Side-chain swaps in an antibody against a phage head-tail adaptor

The target was a putative SPP1-family phage head-tail adaptor from Bacillaceae: MNIGRLKHRISLIEEVQTETTNGFKQKEWVEVKKTWSDIHTYQRSKKVENDKEFEEVTIVFTLRYQTINKNHRIRYQGKDFIIQSVQDKTFEKRFLEVSASEVV

The starting binder was an antibody Fv with a heavy and a light chain: VH: EVKLLESGPGLVQPSQTLSLTCTVSGFSDDSDSDSWVRQPPGKGLEWIAAITDNGALLYNSALKSRLSINRDTSKSQVFLKMNSLQTEDTAIYFCTRGNLSGGFEYWGPGTMVTVSS VL: DIQMTQSPPSLSASLGDKVTITCQASQDIQILLAWYQQKPGKAPRQLIRYARIPMLGTPSRFSGSGSGRDFSFSISNVASEDIASYYCLQAEPLSTFGAGTKLEIK

The site combined strands and loops. The light chain lay against the strands, around target E14, V16 and V30 to K34, while the heavy chain mostly faced a polar loop around target T67 to N71. Residues were numbered sequentially along each chain.

All structures and effects on binding here were computed predictions, not measurements. Each candidate carried one swap and was compared with the parent, the best design up to that point.

Y to R at light position 50, in CDR-L2, was predicted to impair binding severely. The tyrosine had hydrogen-bonded to target E14 and rested against E14, V16 and V32. Arginine might seem a natural partner for glutamate, but the candidate could not be placed reliably on the target. A flexible, charged chain was probably a poor substitute for a ring beside two valines.

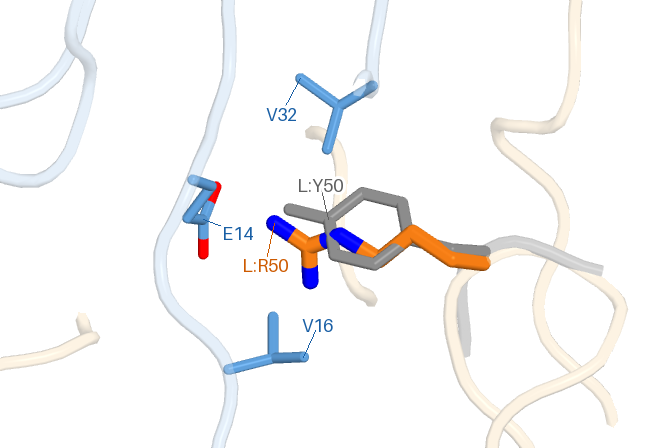
Light Y50R laid onto the parent's pose near target E14, V16 and V32, with the old side chain gray, the new one orange and target residues blue. Dashes in these pictures mark polar contacts in a single prediction; the text counts only contacts that most of the models share.

With L to K at light position 32, in CDR-L1, the candidate was expected to be a much weaker binder. Leucine had leaned on target K33, whose long hydrocarbon stem can serve as a nonpolar surface. No dependable pose emerged with lysine, which would have brought like charges together.

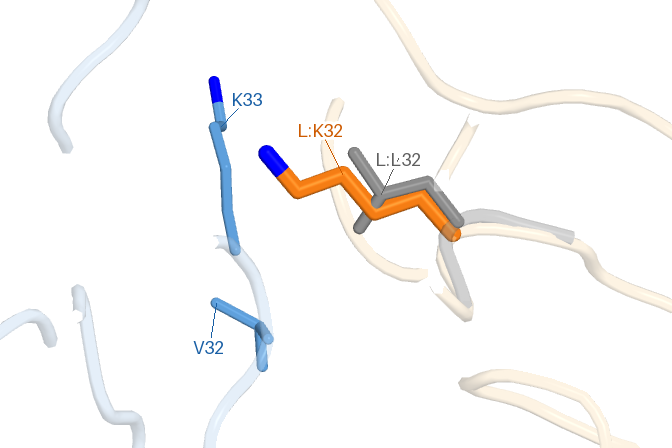
Light L32K laid onto the parent's pose near target V32 and K33.

L to D at light position 32 was also predicted to bind far worse. Aspartate could in principle pair with target K33, yet the pose was again uncertain. Since both charges failed, losing leucine's nonpolar contact was a likelier explanation than repulsion alone.

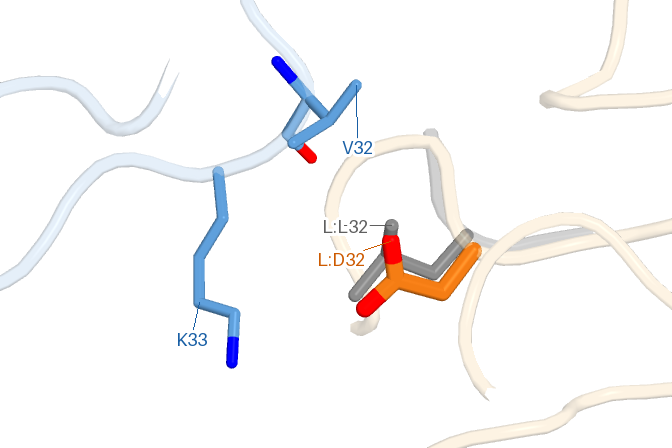
Light L32D laid onto the parent's pose near target V32 and K33.

The swap of I to A at light position 53, in CDR-L2, was predicted to be very damaging. Isoleucine had covered target V16 and V30. Alanine was presumably too short to reach this hydrophobic patch, and the complex had no well-defined arrangement.

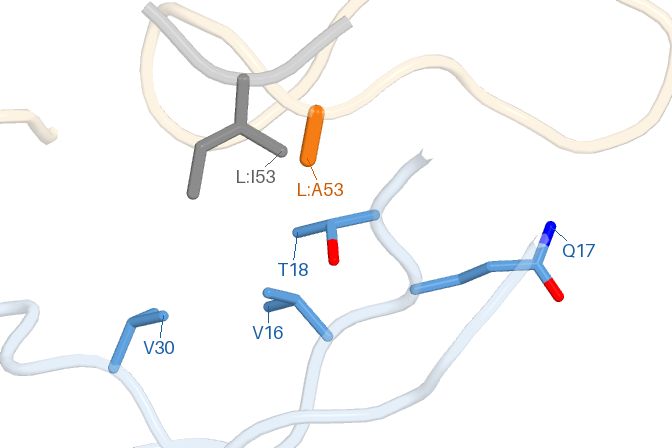
Light I53A with target V16, Q17, T18 and V30.

D to N at heavy position 29, in CDR-H1, was predicted to improve binding, and this candidate became the parent. The aspartate had made backbone hydrogen bonds with target K70 and N71, whereas asparagine only grazed them. Heavy S31 also lost its bond to target K70, and heavy D32 let go of target N69. The swap removed a negative charge from an acidic loop, but the contacts did not explain the gain.

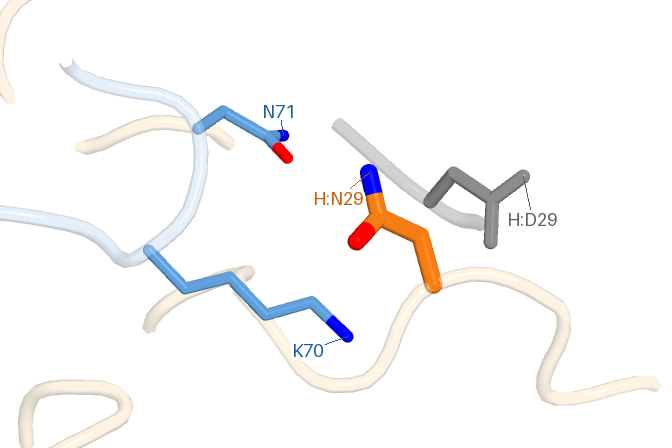
Heavy D29N with target K70 and N71.

Y to W at light position 50 was expected to give a far weaker binder. In this parent, tyrosine still bonded to target E14 and lay against E14 and V32, while tryptophan yielded no trustworthy pose. Together with the arginine result, this suggested that the position needed tyrosine's particular ring size and hydroxyl placement.

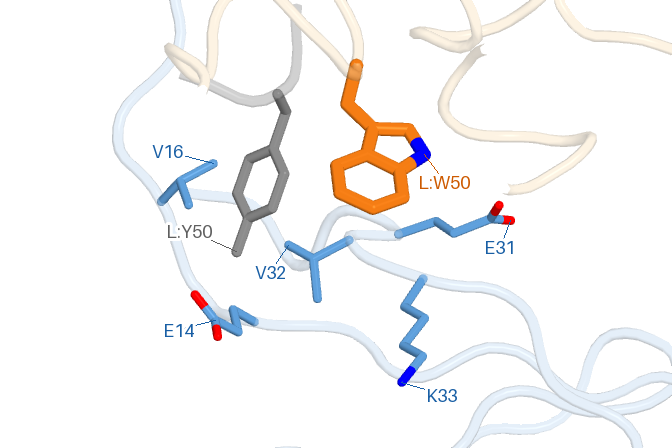
Light Y50W with target E14, V16, E31, V32 and K33.

S to M at heavy position 101, in CDR-H3, was predicted to be advantageous and was carried forward. Serine had scarcely reached target T67, but methionine settled against target K33 and H72. Its long, flexible, nonpolar side chain probably filled space that serine had left empty. Heavy N54 also gained a hydrogen bond to the backbone of target I68 and a contact with K70.

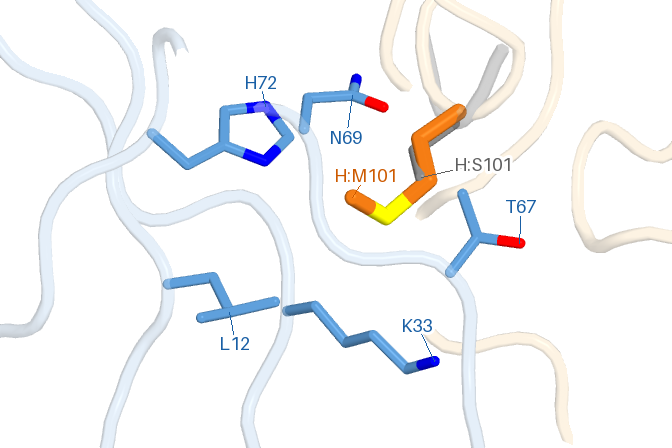
Heavy S101M with target L12, K33, T67, N69 and H72.

The candidate with I to N at light position 53 was predicted to bind worse. Isoleucine had sat against target V30, which asparagine hardly touched. Elsewhere, heavy S31 gained contact with target K70 and N71, and heavy N54 lost contact with K70. Like alanine, the polar amide seemed unable to replace a sizeable hydrophobic group.

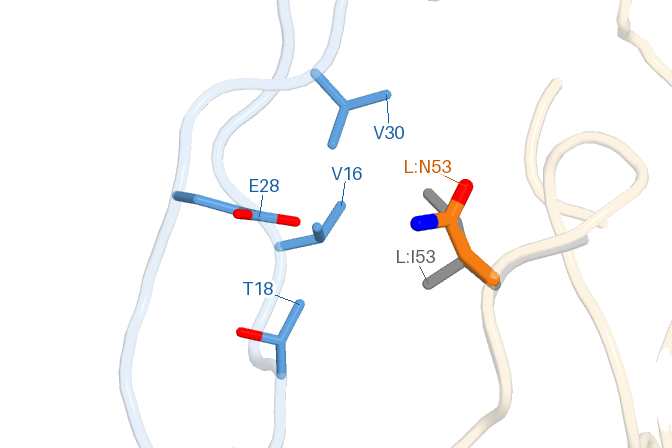
Light I53N with target V16, T18, E28 and V30.

R to P at light position 49, in the framework just before CDR-L2, was predicted to impair binding. Arginine had lain along target V16 and hydrogen-bonded to the backbone of Q17, while proline kept no lasting contact. Heavy N29 and S31 gained contacts with target N71, but heavy D53 and N54 lost their bonds to the target backbone, suggesting a shift across the interface.

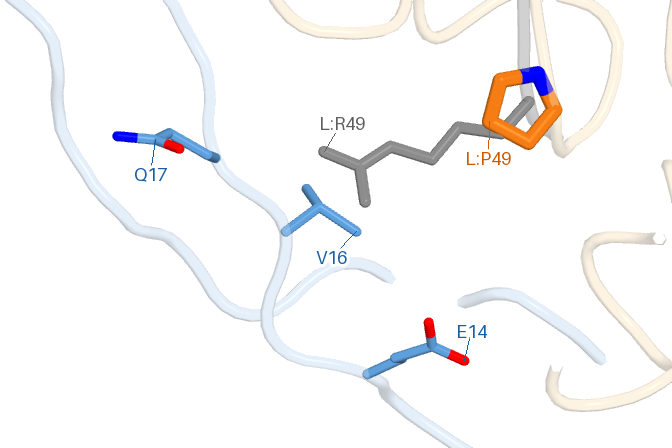
Light R49P with target E14, V16 and Q17.

R to G at light position 49 was predicted to be highly damaging. Glycine had no side chain to reach target V16 or Q17, and the pose became unreliable. Both replacements pointed to the value of arginine's reach, though either could also have disturbed the local backbone.

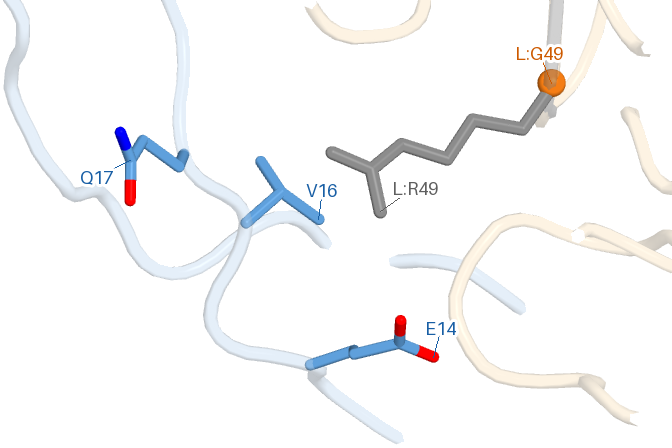
Light R49G laid onto the parent's pose near target E14, V16 and Q17.

With D to W at heavy position 53, in CDR-H2, the candidate was expected to be a stronger binder and became the parent. Aspartate had touched target K70 and bonded to its backbone. Tryptophan bonded to the backbone of target I68 instead and spread across N69, K70 and V86. Its broad ring probably helped by burying more surface while still offering a hydrogen-bond donor. Heavy N54 lost its contacts with target I68 and K70, but heavy L58 reached target K93, and heavy M101 added target Q66 and T67.

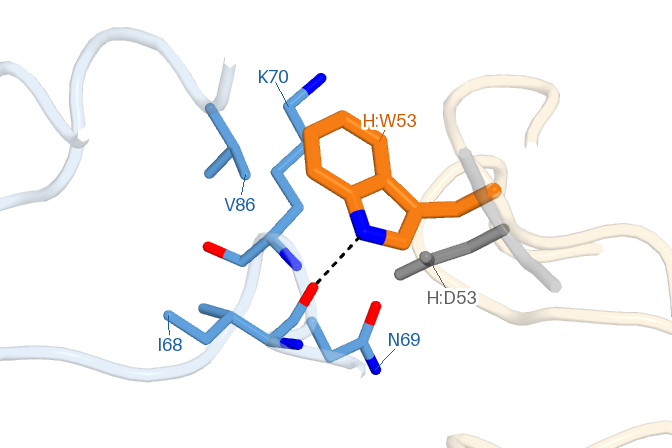
Heavy D53W with target I68, N69, K70 and V86.

A to S at heavy position 56, in CDR-H2, was predicted to be tolerated without a gain, so the parent stayed. Alanine had only brushed target Y65, and serine hydrogen-bonded to it. The new bond may merely have replaced bonds to water.

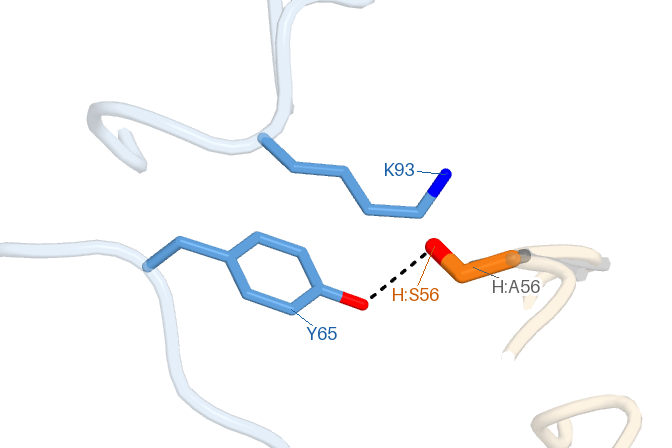
Heavy A56S with target Y65 and K93.

Predicted binding was about the same after S to N at heavy position 31, in CDR-H1, and the swap was not kept. Serine had made a backbone hydrogen bond with target N69 and touched K70. Asparagine gave up that bond and lay against target K70 and N71, apparently an even trade.

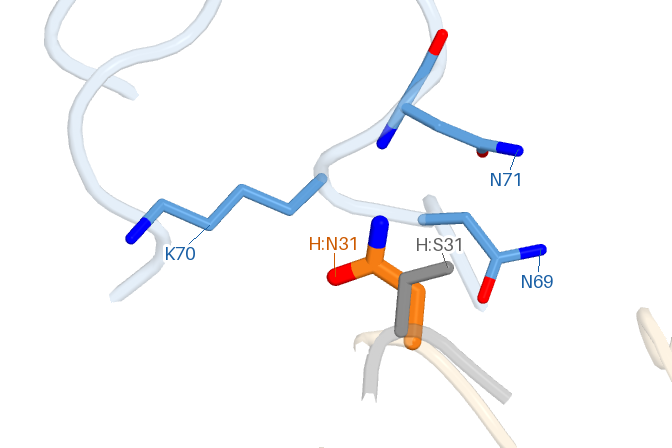
Heavy S31N with target N69, K70 and N71.

P to L at light position 93, in CDR-L3, was predicted to be neutral and was set aside. Proline had rested on target T67, whereas leucine met Y65, and light I53 regained target V16. One nonpolar contact seemed about as useful here as another.

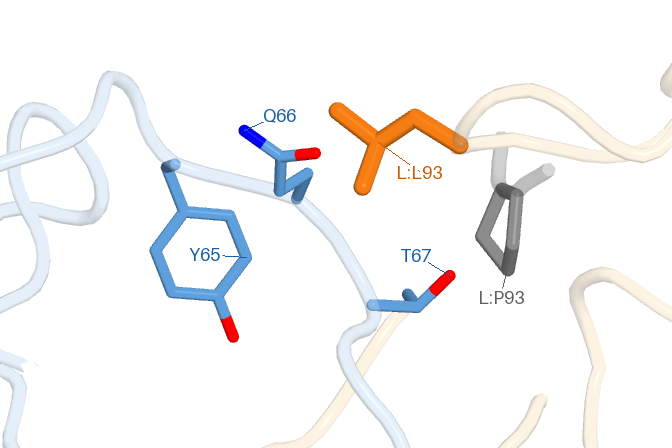
Light P93L with target Y65, Q66 and T67.

The candidate with I to V at light position 31, in CDR-L1, was expected to bind about as well as the parent, which was retained. Both side chains touched target V32, so isoleucine's extra carbon appeared dispensable.

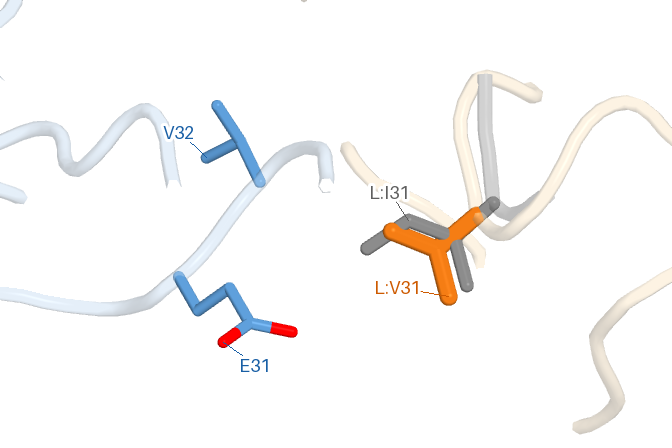
Light I31V with target E31 and V32.

The best design overall combined three heavy-chain swaps: D to N at position 29, S to M at position 101 and D to W at position 53. It had a confidently modelled interface and was predicted to bind far better than the starting antibody: VH: EVKLLESGPGLVQPSQTLSLTCTVSGFSNDSDSDSWVRQPPGKGLEWIAAITWNGALLYNSALKSRLSINRDTSKSQVFLKMNSLQTEDTAIYFCTRGNLMGGFEYWGPGTMVTVSS VL: DIQMTQSPPSLSASLGDKVTITCQASQDIQILLAWYQQKPGKAPRQLIRYARIPMLGTPSRFSGSGSGRDFSFSISNVASEDIASYYCLQAEPLSTFGAGTKLEIK

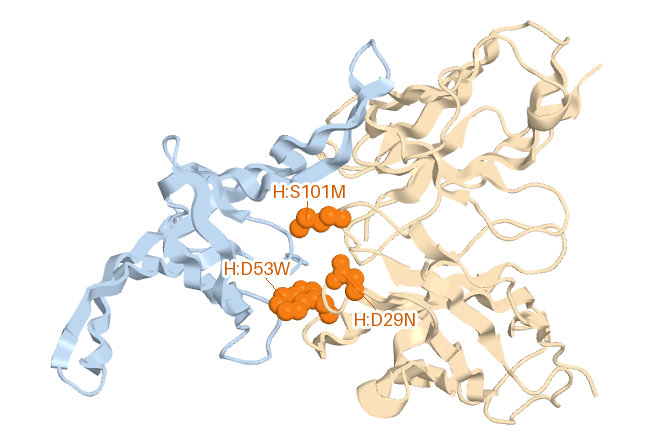
The whole final complex, with the target pale blue, the binder pale orange and side chains that differ from the start as orange spheres.

Along the target's strands, the predictions favored keeping the light chain's original residues: tyrosine at 50 against target E14 and V32, leucine at 32 against target K33, isoleucine at 53 over target V30, and arginine at 49 along target V16. They argued against either charge at light 32, arginine or tryptophan at light 50, small or polar residues at light 53, and proline or glycine at light 49. Heavy N99 bonding to target E14 and light E92 pairing with target K33 also appeared in the final interface, but were never tested.

Around the target's loops, the predictions favored large, mostly nonpolar heavy-chain side chains: methionine at 101 among target L12, K33, Q66, T67 and H72, and tryptophan at 53, bonding to the backbone of target I68 and covering N69, K70 and V86. They also preferred asparagine to aspartate at heavy 29, for unclear reasons. Heavy 31 and 56 and light 31 and 93 accepted the modest changes tried, and an added hydrogen bond alone was not enough to improve predicted binding.